# Antibody loops against a DUF6950 domain-containing protein

The target is a DUF6950 domain-containing protein from Hyphomicrobiales.

Target sequence: MRIKGWERELRLVVEKHIALPSAYGISDCYIIADDAVEAVTGKRMFTGARGYRTAAGAAKKLRKRGFLTVADAFAARFAEIPAMMAQRGDIGVIHQPNGDVTGGVFTGLGFFTRDGDRAVFLPCTDVARAFRVD

Starting antibody Fv, with heavy (HC) and light (LC) chains each numbered sequentially: VH: QVQLQQPGAELVKPGASVKLSCKASGYFSPILDMNWVKQRPGQGLEWIGNVDQLFGEINYNEKFKNKATLTVDTSSSTAYMQLSSLTSDDSAFYYCVRFLTLRPEYWGQGTLVTVSA VL: EIVMTQAAPSVPVTPGESVSISCRSSKSLLDSNDNNQLNWFLQRPGQSPQLLIYRASNLASGVPDRFSGSGSETAFTLRTSRVEAEDVGVYYCMQLLDYIMTFGSGTKLELK

Predicted structure:
Amino acid sequence: MRIKGWERELRLVVEKHIALPSAYGISDCYIIADDAVEAVTGKRMFTGARGYRTAAGAAKKLRKRGFLTVADAFAARFAEIPAMMAQRGDIGVIHQPNGDVTGGVFTGLGFFTRDGDRAVFLPCTDVARAFRVD
Amino acid sequence: QVQLQQPGAELVKPGASVKLSCKASGYFSPILDMNWVKQRPGQGLEWIGNVDQLFGEINYNEKFKNKATLTVDTSSSTAYMQLSSLTSDDSAFYYCVRFLTLRPEYWGQGTLVTVSA
Amino acid sequence: EIVMTQAAPSVPVTPGESVSISCRSSKSLLDSNDNNQLNWFLQRPGQSPQLLIYRASNLASGVPDRFSGSGSETAFTLRTSRVEAEDVGVYYCMQLLDYIMTFGSGTKLELK
């Protein structure tokens, strides 16, 4: 269930990550989505899933829970929905050409995620899989 | 550091329209919101309305609903306010205001609109 | 329909004095999170407004700690100690319930 005032909390998440460079465990495709989930629901997706500082550390946290990508983690926590049905505050992933799976959150400006060193808004039509955040 | 740019002045004739701009740069170039505030010389501040881009909403103070039209061009990171059917009562400073951390932290320098025959 | 009232249109001061400026609202400014949605601004001559205080008592970034805010619900006070020449200007209170901005009429701080 979405908490009261989740829209304002999500606004703060977007502002935070715009101000940060990309850094594993600080502002990355998992942390953006997890911060968004906390804004919308009041709780992080998984206890102990943070605390990494490198790509290898992030992968270790996923593997500890039996996940290969952030998409597996999202699917374990939330119901998958057609990407065209996603609403502001729902999360999703983009499949990059190099095979990377990049997580983010839907907003009225587009799909908010990391692209290189910057947080960006991408077209929502680029999102491969979406998950209802309740 | 000022990151909202407004033109300093606009001189316009009664009955005309004017479109005021507010260009965001740096951290504010993705315009998440933009508010507009009117101040007649020697008088107080009046909220005109806002655009909330993250949730796709435009809200107007009822007093300005038929006077002002608010838009945002995301590709140029520029917010606009069009004022229509100008009269001498519209002569004022107009500020764009960007929220940060849910409060109106950043103000443009303001545009002085002068409506004169 | 919230009316913000600043009863004093001006307050004369001598540099180094302490001064208080009052603001009242026609309705309680407590939001559903028990925060008083009352802000204070200073507008110096020829400048745009500067946020000084948010949520009644919190100092905005870069604002000297000689400024403070107090009050709750319908009655609020801005205080500045040891007034400096740069503190001259018009002080506005502003309510922000539901993120709609309603300003008081302003109180001008003038050097004697």

All structures and binding outcomes here are computational estimates, and none has been measured.

## CDR-H1 and the target's helical face

The first candidate is HC p.Leu32Val/LC p.Tyr99Pro. HC Leu32, in CDR-H1, rests against the target's Arg11, Val14, Ile18 and Phe121, while LC Tyr99, in CDR-L3, lies against Arg8 (residues without a chain label belong to the target). Predicted binding is much weaker, so the starting antibody remains the working design. No reliable pose emerges, and neither mutation can be blamed alone.

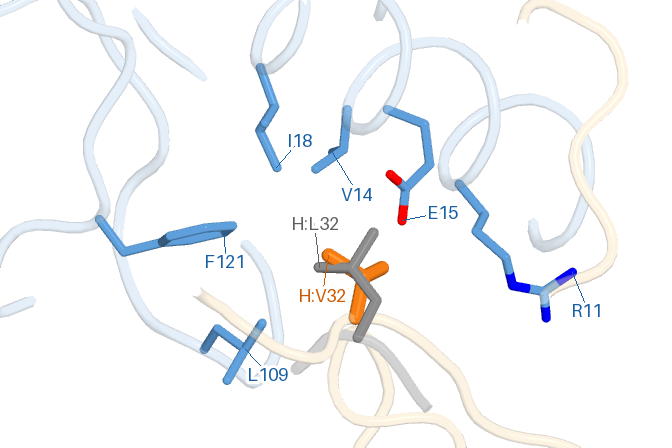
HC p.Leu32Val near Arg11, Val14, Ile18 and Phe121, with the old side chain gray, the new one orange and target residues blue. Dashes in these pictures mark polar contacts in a single prediction; the text counts only contacts that most of the models share.

HC p.Leu32Val/HC p.Phe99Ile/LC p.Tyr99Leu changes the same positions plus HC Phe99 in CDR-H3, whose backbone hydrogen-bonds to Arg11. The result is a large predicted loss, again without a dependable pose, and the candidate is dropped. Suspicion falls on the shared valine, which is shorter than leucine and branches closer to the backbone.

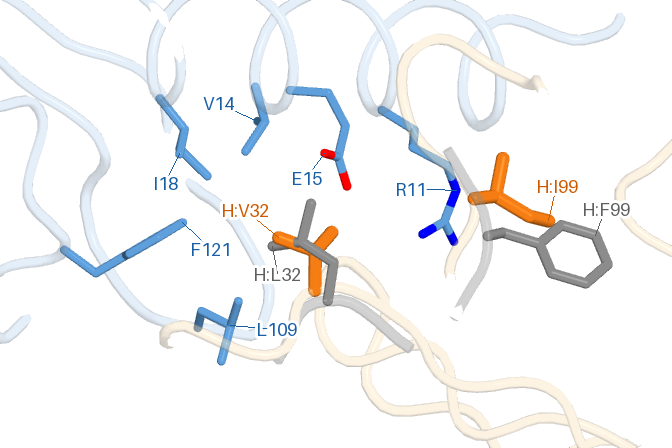
HC p.Leu32Val/HC p.Phe99Ile beside Arg11, Val14, Ile18 and Phe121.

HC p.Pro30Ile replaces a CDR-H1 proline that touches Ile18. Predicted binding is improved, and this becomes the working design. The isoleucine contacts Phe121 instead, on a target strand. A hydrophobic side chain with more reach probably suits that aromatic surface, and removing proline may also free the loop.

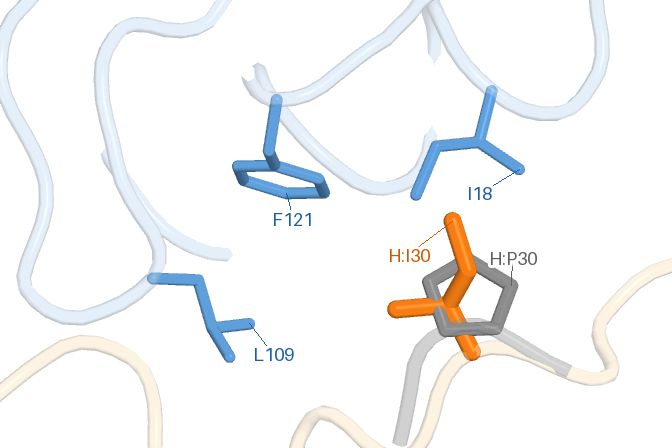
HC p.Pro30Ile with Ile18, Leu109 and Phe121.

## CDR-H2 and neighboring contacts

In HC p.Glu57Lys/HC p.Leu100Phe, the CDR-H2 glutamate has no lasting target contact and the CDR-H3 leucine only grazes Glu15. Computed binding goes up, and both mutations are kept. HC Lys57 forms a salt bridge with Glu7 and HC Phe100 settles against Glu15, although HC Asp33 stops packing against Arg11. Complementary charge and a broader side chain could each contribute.

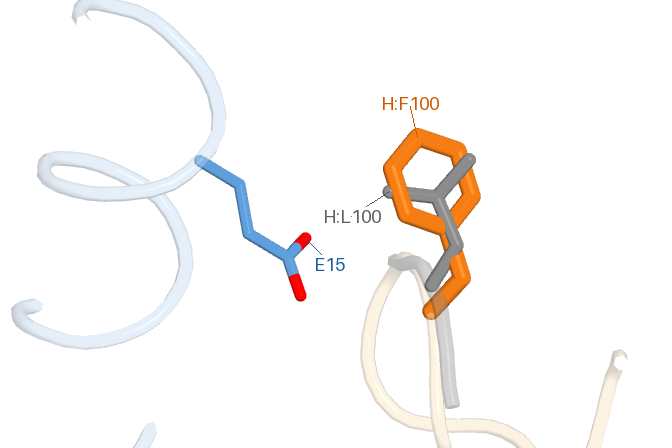
HC p.Leu100Phe next to Glu15.

Next comes HC p.Phe55Asp/HC p.Phe100Gln/LC p.Ser32Ile. HC Phe55 nestles among Trp6, Glu7, Leu10 and Arg88, HC Phe100 lies on Glu15, and LC Ser32 in CDR-L1 brushes Lys4. The combination is computed to be strongly unfavorable and is discarded. No convincing pose is found, but trading aromatic rings for polar groups plausibly sacrifices packing, especially around Trp6 and Leu10.

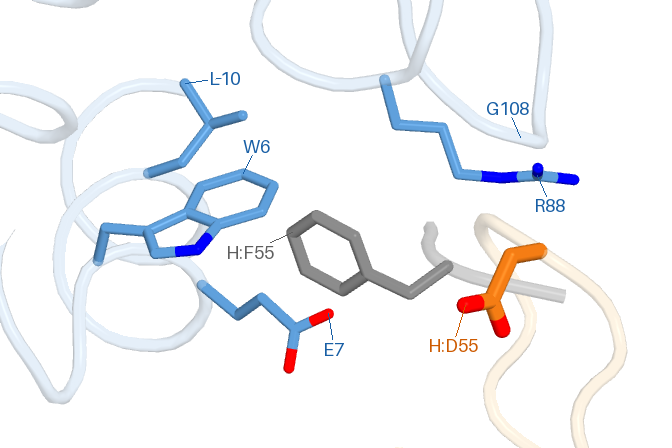
HC p.Phe55Asp, laid onto the earlier design's pose, among Trp6, Glu7, Leu10 and Arg88.

HC p.Phe28Tyr/HC p.Leu54Val/LC p.Ser32Leu alters CDR-H1's contact with Ile18, the faint Lys4 contact, and a CDR-H2 leucine that fits against Arg11, Val14, Thr107 and Phe121. Predicted binding is sharply reduced, and the working design stands. HC Tyr28 reaches Glu15 as well as Ile18, and LC Leu32 meets Lys4. However, HC Val54 retains only the backbone hydrogen bond to Gly108, and the HC Lys57 salt bridge disappears. Valine seems too short to fill the leucine's place, though it is not tested alone.

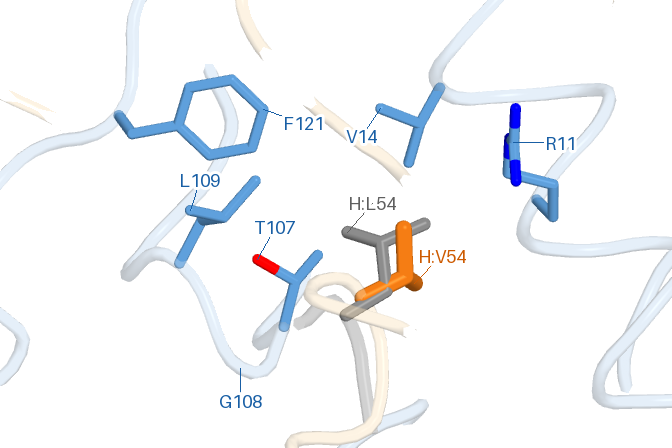
HC p.Leu54Val with Arg11, Val14, Thr107, Gly108 and Phe121.

## The loops along the Arg8–Ala19 stretch

HC p.Phe28Leu/HC p.Leu32Val/HC p.Thr101Ser trims three side chains. HC Phe28 touches Ile18, HC Leu32 touches Arg11 and Val14, and the backbone of HC Thr101 in CDR-H3 hydrogen-bonds to Glu15. Computed binding goes down steeply, so none is retained. HC Ser101 preserves the bond, but HC Leu28 loses steady contact and HC Val32 merely skims the surface. HC Asp52 gains a salt bridge to Arg11, while HC Lys57 loses its own and HC Asp33 approaches the like-charged Glu15. Smaller CDR-H1 side chains may let the interface slip.

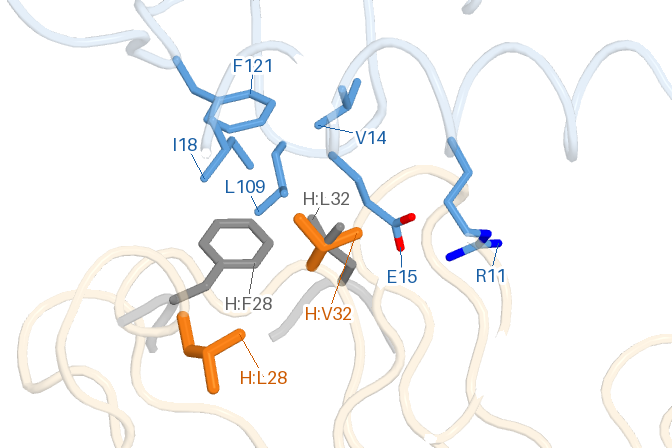
HC p.Phe28Leu/HC p.Leu32Val near Arg11, Val14, Glu15 and Ile18.

HC p.Tyr27Phe/HC p.Leu102Phe changes a CDR-H1 tyrosine on Ala19 and a CDR-H3 leucine on Arg8, Arg11 and Leu12. Predicted binding is far weaker, and the pair is set aside. Both phenylalanines keep their predecessors' partners, while HC Phe28 leaves Ile18 and HC Thr101 gains Leu12. These modest shifts do not explain so large a loss.

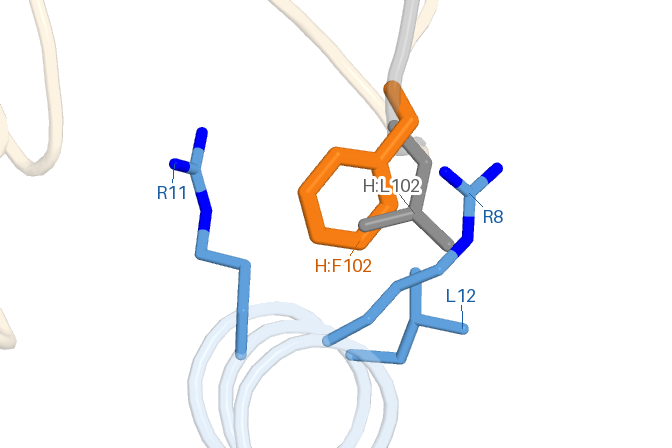
HC p.Leu102Phe beside Arg8, Arg11 and Leu12.

LC p.Asn33Tyr enlarges a CDR-L1 residue that hardly reaches Glu9. Predicted binding is essentially unchanged, and the asparagine stays. The tyrosine hydrogen-bonds to the backbone of Lys4 and Gly5, while HC Phe55 gains a backbone bond to Arg88 and HC Leu102 loses Arg11. Exposed hydrogen bonds often add little because they replace bonds to water, which may apply here.

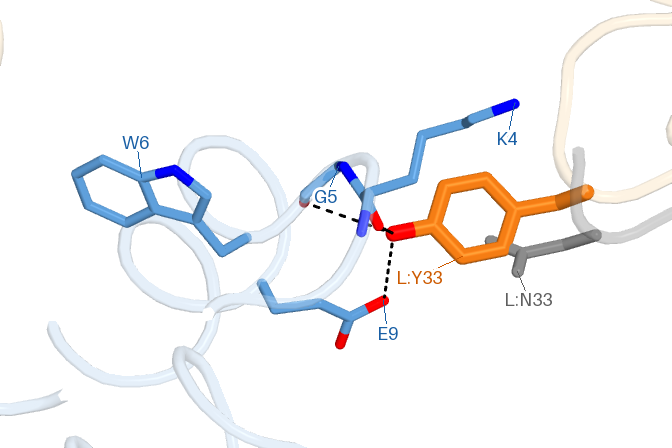
LC p.Asn33Tyr with Lys4, Gly5, Trp6 and Glu9.

HC p.Leu54Val/HC p.Phe55Tyr/LC p.Leu96Tyr changes the CDR-H2 pair seated against Val14, Phe121, Trp6 and Leu10, along with a CDR-L3 leucine that grazes Arg8. A large predicted loss follows, and the working design is unaltered. Without a trustworthy pose the cause is uncertain, though this is another poor result with valine at HC position 54.

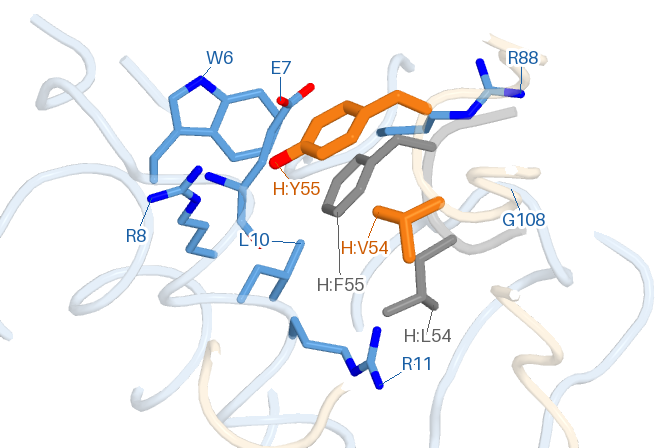
HC p.Leu54Val/HC p.Phe55Tyr, laid onto the earlier design's pose, near Trp6, Leu10, Arg11 and Arg88.

HC p.Leu32Phe/HC p.Arg98Met/HC p.Thr101Ile replaces the leucine on Arg11 and Val14, a CDR-H3 arginine close to the like-charged Arg11, and the threonine bonded to Glu15. The set is computed to be unfavorable and is not adopted. HC Phe32 spreads over Val14, Glu15, Ile18, Leu109 and Phe121, and HC Met98 makes no lasting contact. HC Ile101 keeps the backbone bond and packs against Arg8, Arg11 and Leu12, while HC Leu102 moves off both arginines toward Glu15. The added bulk may displace well-fitted neighbors, outweighing any relief from charge repulsion.

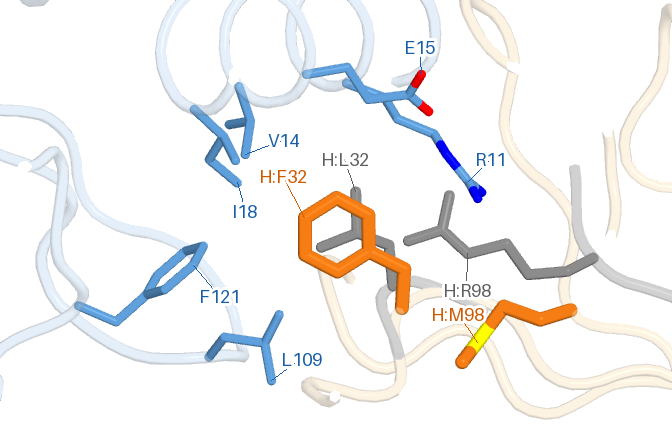
HC p.Leu32Phe/HC p.Arg98Met near Arg11, Val14, Glu15, Ile18 and Phe121.

## CDR-H2, CDR-H1 and the light-chain edge

In HC p.Gln53Leu/HC p.Gly56Asp/LC p.Tyr99Asp, the CDR-H2 glutamine rests on Leu109, the nearby glycine scarcely meets Arg88, and the tyrosine lies against Arg8. There is a predicted gain, and all three enter the working design. HC Asp56 forms a salt bridge with Arg88, LC Asp99 forms one with Arg8, and HC Leu53 gives Leu109 a nonpolar partner, though HC Leu32 loses Arg11. Each substitution matches its neighbor's chemistry, but their contributions cannot be separated.

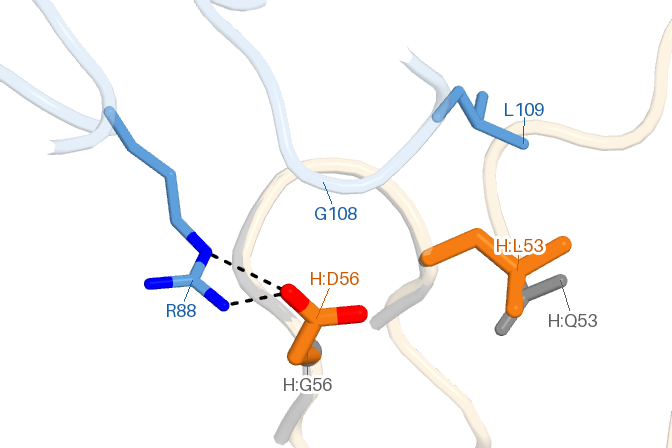
HC p.Gln53Leu/HC p.Gly56Asp with Arg88, Gly108 and Leu109.

HC p.Leu32Ile/HC p.Thr101Ser/LC p.Asn33Tyr changes the leucine on Val14, the threonine bonded to Glu15, and an asparagine now without steady contact. Predicted binding is reduced, so the candidate is passed over. HC Ser101 keeps the backbone bond and LC Tyr33 engages Gly5 and Arg8, but HC Ile32 leaves Val14 for Glu15 and Leu109. That shift is a plausible cause.

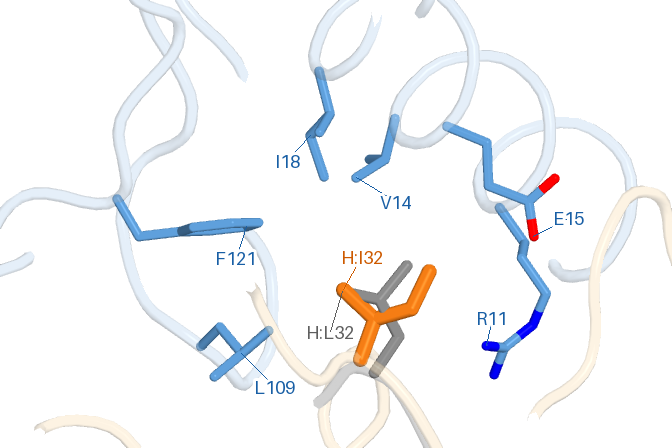
HC p.Leu32Ile, one of this candidate's mutations, near Val14, Glu15 and Leu109.

HC p.Leu32Ile is then tested alone, replacing only the leucine on Val14. Computed binding goes down, and leucine is retained. The isoleucine again moves to Glu15 and Leu109, and HC Asp33 comes close to Glu15's negative charge. This mutation is therefore sufficient for a predicted loss. Because the two side chains are isomers, shape probably matters here beyond size or hydrophobicity.

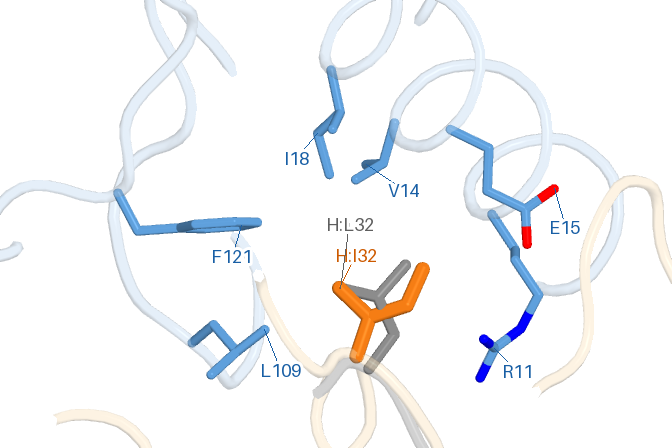
HC p.Leu32Ile with Arg11, Val14, Glu15 and Leu109.

HC p.Thr101Ser/LC p.Asn33Tyr/LC p.Leu97Val changes the threonine bonded to Glu15 and two residues, in CDR-L1 and CDR-L3, that lack steady contacts. Predicted binding is about the same, and nothing is carried forward. HC Ser101 holds the backbone bond, LC Tyr33 lies against Lys4, Gly5 and Arg8, and LC Val97 stays clear. The serine and tyrosine thus look tolerated, consistent with the isoleucine causing the earlier combined loss.

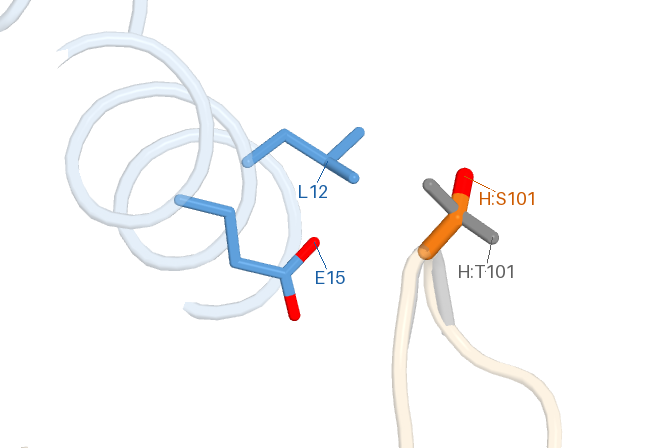
HC p.Thr101Ser beside Leu12 and Glu15.

LC p.Ser32Ala removes the hydroxyl from a serine resting on Lys4. Computed binding holds level, and the serine remains. Alanine makes the same contact, suggesting that the hydroxyl contributes little.

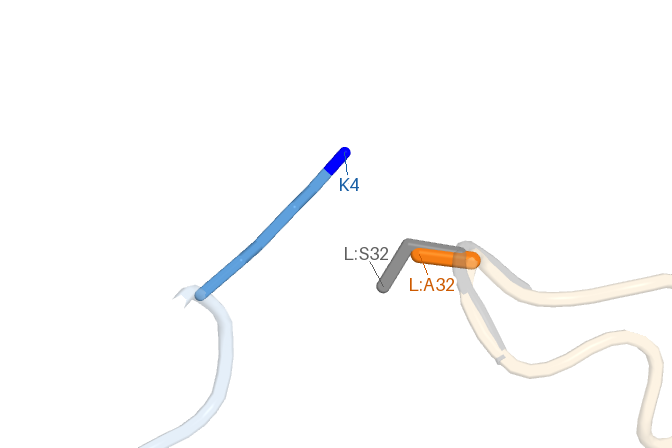
LC p.Ser32Ala next to Lys4.

## The interface as a whole

The best design carries HC p.Pro30Ile/HC p.Gln53Leu/HC p.Gly56Asp/HC p.Glu57Lys/HC p.Leu100Phe/LC p.Tyr99Asp. Its predicted binding is much stronger than the starting antibody's, and its interface is modelled with confidence.

Its sequence: VH: QVQLQQPGAELVKPGASVKLSCKASGYFSIILDMNWVKQRPGQGLEWIGNVDLLFDKINYNEKFKNKATLTVDTSSSTAYMQLSSLTSDDSAFYYCVRFFTLRPEYWGQGTLVTVSA VL: EIVMTQAAPSVPVTPGESVSISCRSSKSLLDSNDNNQLNWFLQRPGQSPQLLIYRASNLASGVPDRFSGSGSETAFTLRTSRVEAEDVGVYYCMQLLDDIMTFGSGTKLELK

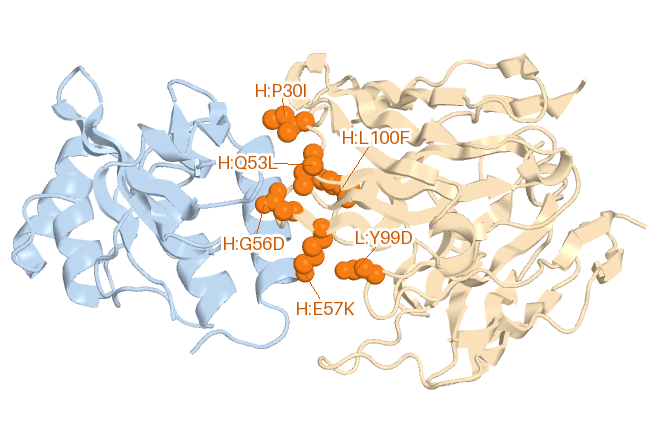
The whole final complex, with the target pale blue, the binder pale orange and side chains that differ from the start as orange spheres.

The predictions favor closely fitted hydrophobic side chains over the target's helix and neighboring surface: HC Leu32 on Val14, HC Ile30 on Phe121, and HC Leu54 against Val14, Thr107, Leu109 and Phe121. HC Phe55 covers Trp6 and Leu10, HC Phe28 and HC Tyr27 cover Ile18 and Ala19, and HC Leu53 meets Leu109. In CDR-H3, HC Phe100 and the HC Thr101 backbone engage Glu15, while HC Leu102 lies on Arg8 and Leu12.

Around this packing they favor complementary charges: HC Asp33 for Arg11, HC Asp56 for Arg88, LC Asp99 for Arg8 and HC Lys57 for Glu7. Only the substitutions at HC positions 30 and 32 shift predicted binding when tested alone, so the other preferences are less certain.

The predictions argue against reshaping HC Leu32 and, on the evidence of combined mutations, against shortening HC Leu54, making HC Phe55 more polar or adding bulk at HC positions 101 and 102. Extra CDR-L1 contacts near Lys4 and Gly5 bring no predicted gain.